# Substitutions in an antibody Fv against a Hymenobacter DUF4397 protein

The target is a DUF4397 domain-containing protein from Hymenobacter: MKHFILLIFLSLGSLLQVSCQKETVTDGVRVRVKNASSYQFKDVHIDTSGGTNDYGRLNAGKETEYAAYTQAYNYAYIKVTIDGRDLVLQPTDYVGETALESGKYTYRVGVSDLAAGRLSLALEKD

The starting binder is an antibody Fv: VH: QVKLVESGGGVVQPGRSLRLSCEASGFTVSKYNMHWVRQAPGKGLEWVAVIFYKYNNKYYADSVKGRFTISRDNSKNTVFMQMDSLRAEDTAVYYCHRDMGRSGDLRDYWGQGTLVTVSS VL: DIQMTQSPSTLSASVGDRVTITCRASQFINNFLAWYQQKPGKAPKLLIYKISSLQSGVPSRFSGSGSETHFTLTISSLQPDDVATYYCQEGMSRRTTFGQGTKVEIK

Here is the predicted structure of the unmutated complex.
């Protein structure tokens, strides 16, 4: 089973002004969250093990900006609020998993079973 | 040296309660997900409950949901399971189990188990 | 909910035989598949994690393979010390489901 997303490197800054490169030198992973469901998320919390972020409202089909993390994996801890109810994607522990390489990624967050409070997650390399 | 020691098992009547303890040494329980796994006599392994070290989320097998409560006391480096409204089908050896963890520690640890017998 | 189905339930083989135990997951579990060995009266012992990674101290005659929803544990040359019950376990869901077990016996 191979679930590594094909690495497509987006070099957003190679033609940018030198000042952008001077401002940030990071070896971290950049990740955004996409609401891939039909529901509005009122609050979004993400923990990649290499950092946390909180976002306010995230409407169906929308994405957050990218944020830098020192470490991230194919999945993350994600909590969203839908209609006043918190839904949690709790990753299990594992040993020997490989952290994501430097680059840009999107966590696509869906709702697989609203009644049971279940989220789904798919990782995309951008 | 990592060690897990379960205690609190015994013989009880249906409807009664027991509290299991899992005392850990050689590691800090608050840095690992901790599980209870049971095995009825002559049967296979059945996962029962987990407490996640981060955010303290707890999850239970459907067969015990609402009756069993997993908890952790970090000052005692101990995981507990409160078992209420016990039934005959809860008769099993109960193991405390530490997952392998997220990084660096590739070891998987189990206690010796503690027997719970629920008989009328 | 993820269901793990092992086959066979019981396996009888001669010393030196190649033994294969299979495990099927009801849904995709990525590489979160482990194999445990349990001898009577003992706690389970981890053999293989992440489908094919051998735990320290486990004899090299044990190997694991598979992908997606179909996984196998192989003992290349069965030894008397390998008489035990073997369990697969998915680690993808928060409930960490075990297979029902496969009892391995010597003829």
């Amino acid at each position: 089973m191979k679930h590594f997303i094909l690495l497509i490197f987006l070099s957003l800054g190679s033609l940018l002004q030198v000042s952008c490169q001077k401002e940030t030198v990071t070896d971290g992973v950049r990740v955004r969250v996409k609401n891939a469901s039909s529901y509005q998320f009122k609050d979004v919390h993400i923990d990649t093990s290499g950092g946390t972020n909180d976002y306010g409202r995230l409407n169906a089909g929308k994405e957050t900006e990218y944020a830098a993390y020192t470490q991230a994996y194919n999945y993350a801890y994600i909590k969203v609020t839908i209609d006043g109810r918190d839904l949690v994607l709790q990753p299990t522990d594992y040993v020997g998993e490989t952290a994501l390489e430097s680059g840009k990624y999107t966590y696509r967050v869906g709702v697989s079973d609203l009644a049971a409070g279940r989220l789904s997650l798919a990782l995309e390399k951008d | 040296q990592v060690k897990l020691v379960e205690s609190g098992g015994g013989v009880v009547q249906p409807g009664r309660s027991l509290r299991l303890s899992c005392e850990a040494s050689g590691f800090t329980v608050s840095k690992y997900n901790m599980h209870w796994v049971r095995q009825a006599p002559g049967k296979g392994l059945e996962w029962v409950a987990v407490i996640f070290y981060k955010y303290n989320n707890k999850y239970y097998a459907d067969s015990v949901k609402g009756r069993f409560t997993i908890s952790r006391d970090n000052s005692k480096n101990t995981v507990f399971m409160q078992m209420d409204s016990l039934r005959a089908e809860d008769t099993a050896v109960y193991y405390c189990h530490r997952d392998m963890g997220r990084s660096g520690d590739l070891r998987d640890y189990w206690g010796q188990g503690t027997l719970v017998t629920v008989s009328s | 909910d993820i269901q793990m189905t092992q086959s066979p339930s019981t396996l009888s083989a001669s010393v030196g035989d190649r033994v294969t135990i299979t495990c099927r997951a009801s849904q995709f579990i990525n590489n979160f598949l482990a194999w445990y060995q349990q001898k009577p009266g003992k706690a389970p012992k981890l053999l293989i994690y992440k489908i094919s990674s051998l735990q320290s101290g486990v004899p090299s005659r044990f190997s694991g393979s598979g992908s997606e929803t179909h996984f196998t544990l192989t003992i290349s040359s069965l030894q008397p010390d390998d008489v035990a019950t073997y369990y697969c376990q998915e680690g993808m869901s928060r409930r960490t489901t075990f297979g029902q077990g496969t009892k391995v016996e010597i003829k």

The site centres on a target loop running from Gln90 to Glu97. Around it lie Tyr73 and Tyr75, along with the strand residues His45, Asp47, Tyr77 and Arg118.

Binder residues are marked HC for heavy chain or LC for light chain and are numbered sequentially along each chain; unmarked residues belong to the target. Each variant is made from and compared with the baseline, the best design so far. All structures and binding effects here are computed, not measured.

## 1. HC Tyr55 to Met, LC Phe32 to Asp, LC Gly91 to His

HC Tyr55, in CDR-H2, hydrogen-bonds to His45 and Asp47 and rests against Tyr77. LC Phe32, in CDR-L1, contacts Tyr75, Tyr94 and Glu97, while the backbone of LC Gly91, in CDR-L3, hydrogen-bonds to Thr92. Given the three substitutions, predicted binding drops sharply.

No reliable pose emerges. Losing two rings, placing an acid near Glu97 and crowding a glycine site could each contribute, and their effects cannot be separated.

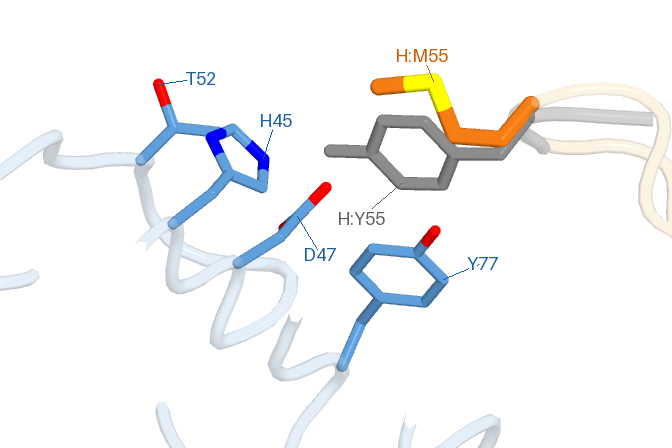
HC Tyr55 to Met, laid onto the baseline pose, with the old side chain gray, the new one orange, and target His45, Asp47 and Tyr77 blue. In every panel, a dashed line is a polar contact in that particular model; only those that persist from model to model count as bonds in the text.

## 2. HC Arg102 to Met

HC Arg102, in CDR-H3, lies against Tyr73. With methionine there, modelled binding deteriorates versus the baseline.

The variant cannot be placed with confidence. Methionine keeps much of the length but loses the charge, which may matter near the acidic Asp93 and Glu97.

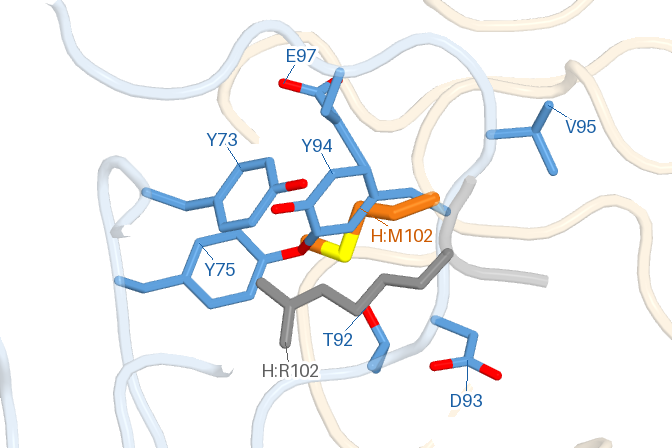
HC Arg102 to Met, laid onto the baseline pose near target Tyr73, Asp93 and Glu97.

## 3. HC Phe52 to Leu

The ring of HC Phe52, in CDR-H2, sits on Gln90 and Thr92. The computed verdict on the leucine variant is an impaired binder.

Its pose is uncertain, but a branched side chain probably covers this stretch of loop less well than a flat ring does.

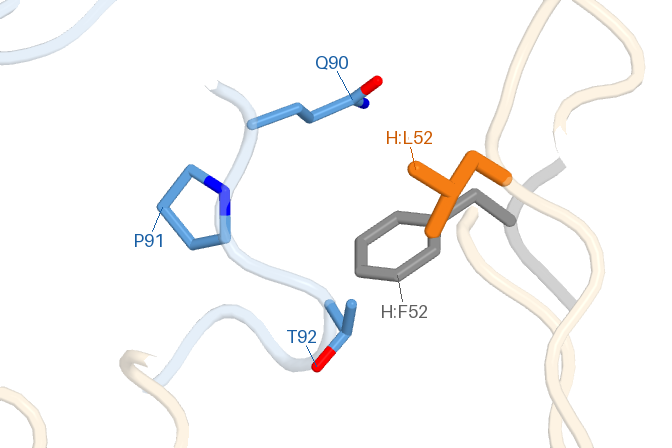
HC Phe52 to Leu beside target Gln90, Pro91 and Thr92.

## 4. HC Asn57 to Phe

HC Asn57, also in CDR-H2, hydrogen-bonds to Tyr77 and Gln90. Taken on its own, the substitution to phenylalanine appears to disfavor predicted binding strongly.

There is no dependable structure to inspect. Phenylalanine cannot replace the amide's hydrogen bonds, and it is probably too large for this polar spot.

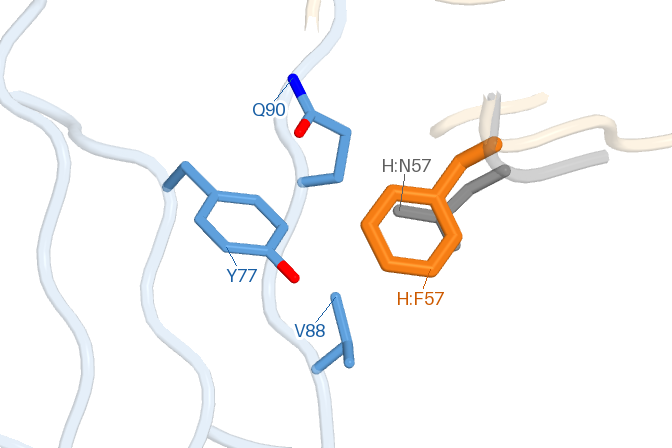
HC Asn57 to Phe beside target Tyr77, Val88 and Gln90.

## 5. LC Phe32 to Met

LC Phe32 leans on Tyr75, Tyr94 and Glu97. Looking at methionine in its place, the predicted binding verdict is favorable, and this variant becomes the baseline.

LC Met32 keeps only the Glu97 contact, while HC Arg102 gains a backbone-to-backbone hydrogen bond with Asp93. The reduced local packing does not explain the gain, but a flexible side chain may let the target loop settle better against CDR-H3.

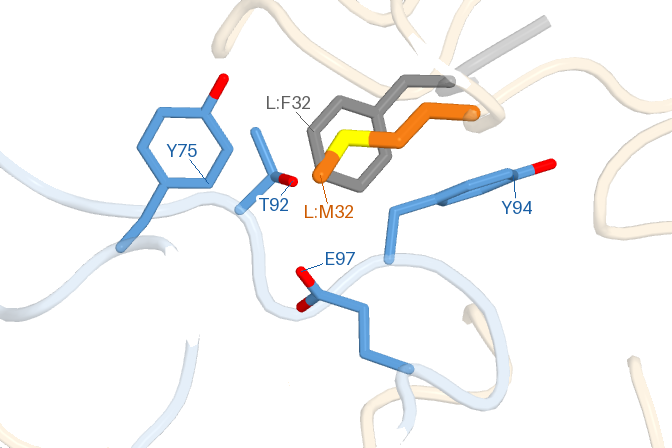
LC Phe32 to Met among target Tyr75, Thr92, Tyr94 and Glu97.

## 6. HC Asn33 to Leu, HC Tyr55 to Leu, HC Asp99 to Glu

In the new baseline, HC Asn33 of CDR-H1 only grazes Thr92, and HC Asp99 of CDR-H3 has no stable target contact. HC Tyr55 still hydrogen-bonds to His45 and Asp47 and packs against both and Tyr77. This variant is predicted to leave the Fv much less able to bind.

No convincing complex results. Removing the tyrosine's interactions is the likeliest cause, though the other substitutions may share the blame.

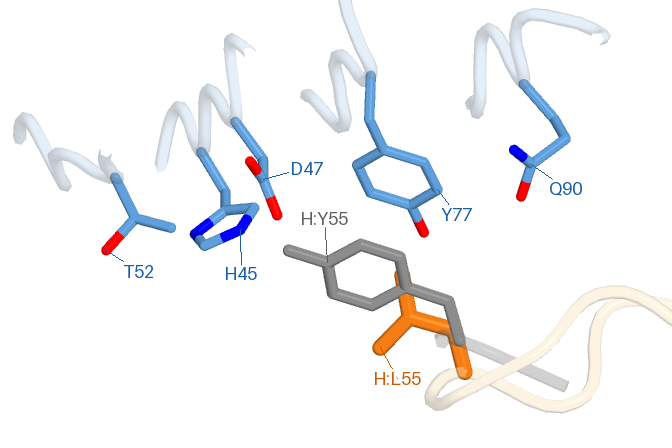
HC Tyr55 to Leu, laid onto the baseline pose beside target His45, Asp47 and Tyr77.

## 7. HC Phe52 to Tyr, HC Asp99 to Gln, LC Thr96 to Ser

HC Phe52 covers Gln90 and Thr92, whereas neither HC Asp99 nor LC Thr96, in CDR-L3, consistently reaches the target. Given these substitutions, predicted binding stays about level, and the baseline is kept.

HC Tyr52 packs against the same residues, and the other two positions remain disengaged. Set beside the leucine result, this suggests that the aromatic ring matters and an added hydroxyl is tolerated.

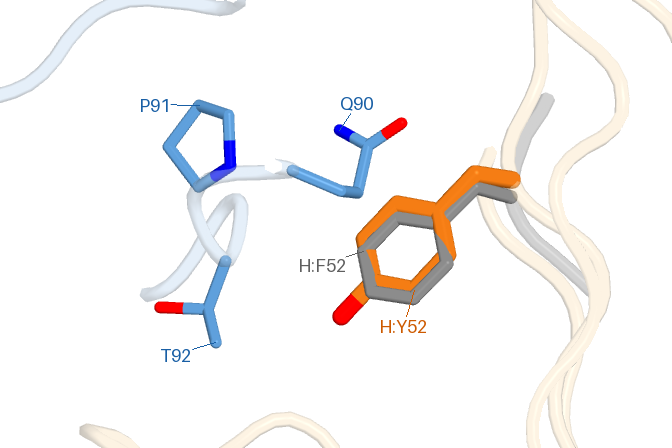
HC Phe52 to Tyr beside target Gln90, Pro91 and Thr92.

## 8. HC Phe52 to Gln, HC Arg102 to Gly, LC Asn30 to His

HC Phe52 rests on Gln90 and Thr92, and LC Asn30, in CDR-L1, has no regular partner. In this baseline HC Arg102 forms salt bridges with Asp93 and Glu97, hydrogen-bonds to Ser49 and the Asp93 backbone, and contacts Tyr73. With all three replaced, modelled binding deteriorates severely versus the baseline.

The pose is unresolved. Losing both the ring and the salt bridges plausibly explains the drop, in line with the single substitutions at those HC positions.

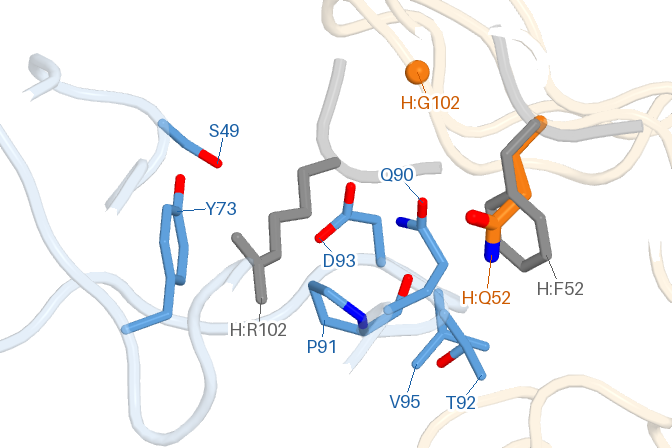
HC Arg102 to Gly and HC Phe52 to Gln, laid onto the baseline pose with target Ser49, Tyr73, Gln90, Thr92 and Asp93.

## 9. HC Tyr59 to Trp

HC Tyr59, in CDR-H2, packs against Gln90. For the tryptophan variant, the computed verdict is a weaker binder.

HC Trp59 only brushes Gln90. The larger ring presumably cannot lie as closely, so aromatic character alone seems insufficient here.

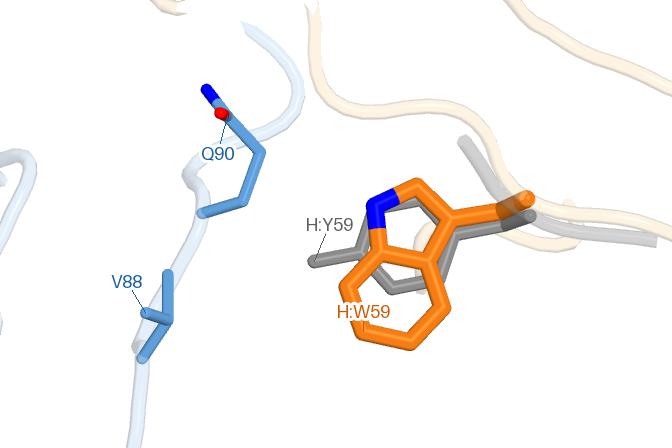
HC Tyr59 to Trp beside target Val88 and Gln90.

## 10. HC Tyr55 to Val

HC Tyr55, the partner of His45, Asp47 and Tyr77, now changes alone. Taken by itself, valine appears to disfavor modelled binding heavily.

No trustworthy pose is found, but valine has neither the reach nor the hydroxyl of tyrosine. A need for both would also fit the variants carrying methionine or leucine here.

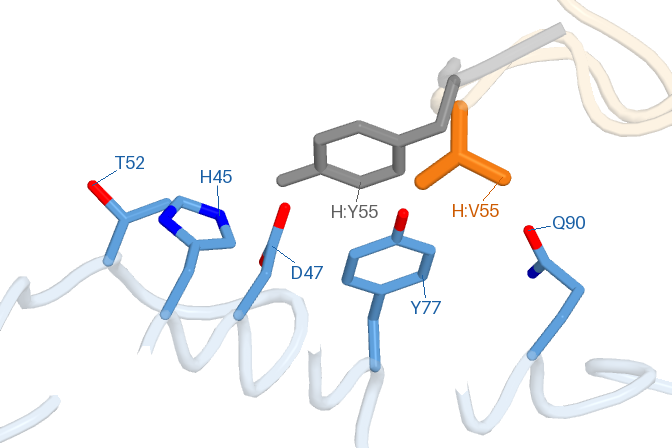
HC Tyr55 to Val, laid onto the baseline pose beside target His45, Asp47 and Tyr77.

## 11. HC Ser103 to Arg

HC Ser103, in CDR-H3, makes no lasting contact with the target. Looking at arginine here, the predicted binding verdict is neutral, so the baseline stands.

HC Arg103 finds no partner either, which probably explains the indifference. A hydrogen bond appears between the LC Leu33 backbone and Tyr94, without evident benefit.

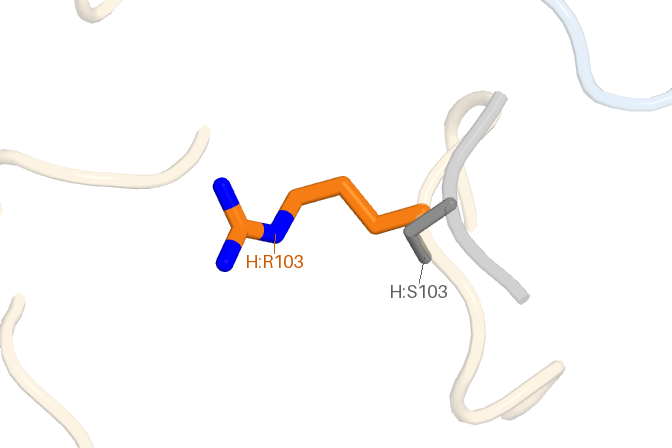
HC Ser103 to Arg, with no target residue close enough to draw.

## 12. LC Asn30 to Gln, LC Ser93 to Tyr, LC Arg94 to Gln

LC Asn30 is disengaged from the target. In CDR-L3, LC Ser93 skims Thr92, and LC Arg94 lightly touches Gln90 and Thr92. This variant is expected to leave the Fv better able to bind, and it becomes the baseline.

The pose shifts and all three new residues engage. LC Gln30 meets Tyr75. LC Tyr93 packs against Tyr75, Leu89 and Pro91, and its backbone hydrogen-bonds to Thr92. LC Gln94 lies along Gln90, pairs with it backbone to backbone, and hydrogen-bonds to the main chain of Val88 and Gln90.

Elsewhere, HC Tyr59 and the HC Lys54 backbone gain hydrogen bonds to Gln90, and HC Asp62 forms a salt bridge with Arg118. HC Tyr55 loses its packing against His45, HC Met100 leaves Val95, and HC Arg102 releases Ser49. The closer light-chain fit probably outweighs these losses, though no single substitution can take the credit.

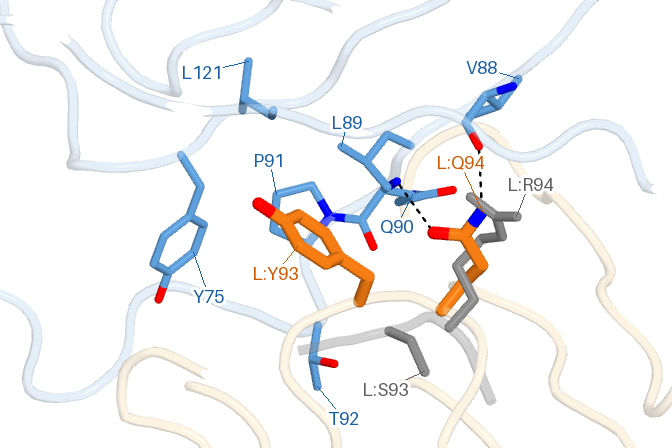
LC Ser93 to Tyr and LC Arg94 to Gln, with the old binder laid onto the new pose near target Tyr75 and Val88 through Thr92.

## 13. LC Tyr93 to Met, LC Gln94 to Asn, LC Arg95 to Glu

LC Tyr93 covers Tyr75, Leu89 and Pro91, LC Gln94 holds Val88 and Gln90, and neighbouring LC Arg95 lies against Arg118 despite their like charges. Given these substitutions, predicted binding drops.

LC Met93 keeps the packing but loses the Thr92 hydrogen bond, while LC Asn94 keeps the hydrogen bonds but loses the Gln90 packing. LC Glu95 gains a salt bridge to Arg118, but LC Asp1 loses its own, and HC Lys54 and HC Tyr59 lose their hydrogen bonds to Gln90. The new charge pair apparently cannot repay these scattered losses.

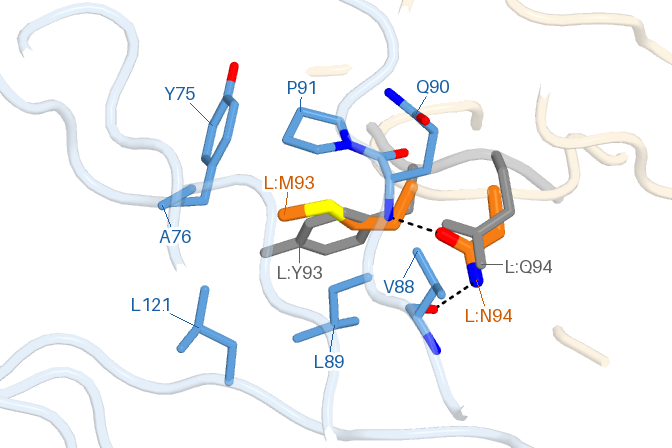
LC Tyr93 to Met and LC Gln94 to Asn near target Tyr75 and Val88 through Pro91.

## 14. HC Arg102 to Val, HC Arg107 to Ser, LC Gln94 to Ser

In the shifted pose HC Arg102 only grazes Val95, and HC Arg107, also in CDR-H3, has no steady partner. LC Gln94 grips the backbone of Val88 and Gln90. With these three substituted, modelled binding deteriorates versus the baseline.

The HC positions stay as peripheral as before, but LC Ser94 retains only the backbone pairing with Gln90. Serine is probably too short to replace the glutamine, although removing two positive charges could also contribute.

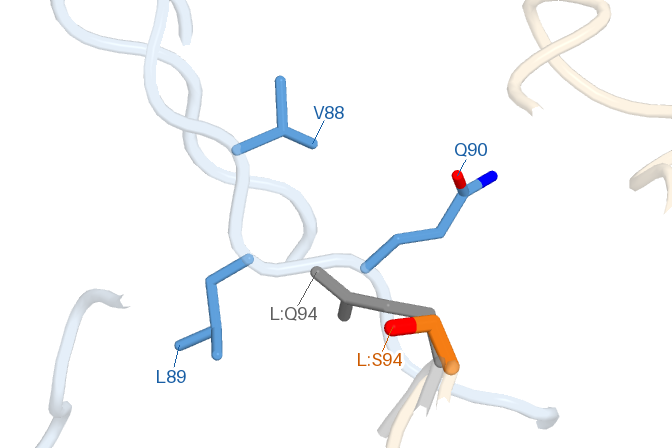
LC Gln94 to Ser beside target Val88, Leu89 and Gln90.

## 15. LC Tyr93 to Arg

LC Tyr93 sits on Tyr75, Leu89 and Pro91, with its backbone bonded to Thr92. The computed verdict on the arginine variant is a severely impaired binder.

LC Arg93 makes only glancing contacts, including one with Arg118. The HC Lys54 and HC Tyr59 hydrogen bonds to Gln90 and the HC Asp62 salt bridge disappear, while HC Met100 picks up Val95 and LC Met32 picks up Tyr75. A charged side chain seems ill suited to the hydrophobic patch that tyrosine and methionine both occupy.

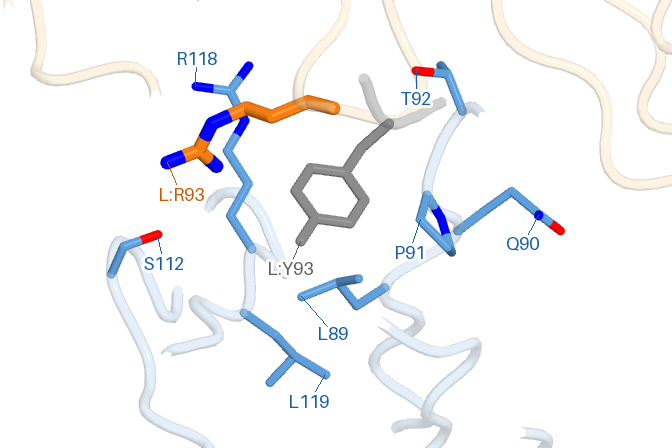
LC Tyr93 to Arg near target Leu89 through Thr92, Ser112, Arg118 and Leu119.

## The final design and what the target wants

The best design is variant 12: VH: QVKLVESGGGVVQPGRSLRLSCEASGFTVSKYNMHWVRQAPGKGLEWVAVIFYKYNNKYYADSVKGRFTISRDNSKNTVFMQMDSLRAEDTAVYYCHRDMGRSGDLRDYWGQGTLVTVSS VL: DIQMTQSPSTLSASVGDRVTITCRASQFIQNMLAWYQQKPGKAPKLLIYKISSLQSGVPSRFSGSGSETHFTLTISSLQPDDVATYYCQEGMYQRTTFGQGTKVEIK

It carries LC Phe32 to Met, LC Asn30 to Gln, LC Ser93 to Tyr and LC Arg94 to Gln. It is predicted to bind far better than the starting Fv, with a confidently modelled interface.

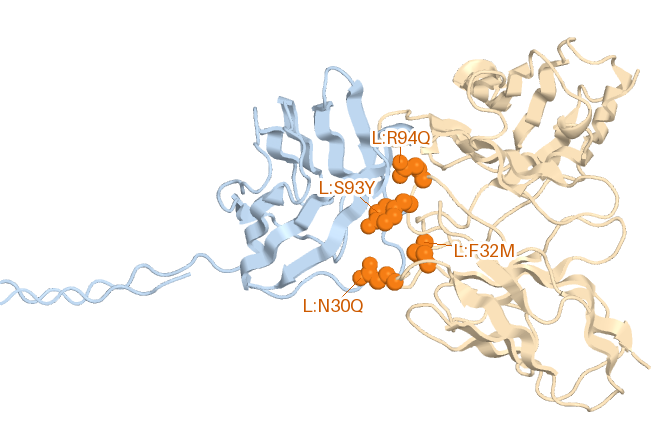
The final complex, with the target pale blue, the binder pale orange, and side chains that differ from the start as orange spheres.

The predictions favor a binder that holds the target's Val88 to Thr92 stretch between CDR-H2 and CDR-L3. On the heavy chain, that means an aromatic ring at HC 52, tyrosine at HC 55 for His45 and Asp47, a small amide at HC 57 for Tyr77 and Gln90, and tyrosine rather than tryptophan at HC 59.

On the light chain, they favor methionine over phenylalanine at LC 32. They also favor, as a set, glutamine at LC 30, tyrosine at LC 93 on the hydrophobic patch, and glutamine at LC 94 reaching the target backbone.

Changes at disengaged positions such as HC 103 offer little predicted gain. The predictions argue against aliphatic replacements for the rings at HC 52 and HC 55, a bulky hydrophobe at HC 57, arginine at LC 93 and, less certainly, a shorter side chain at LC 94.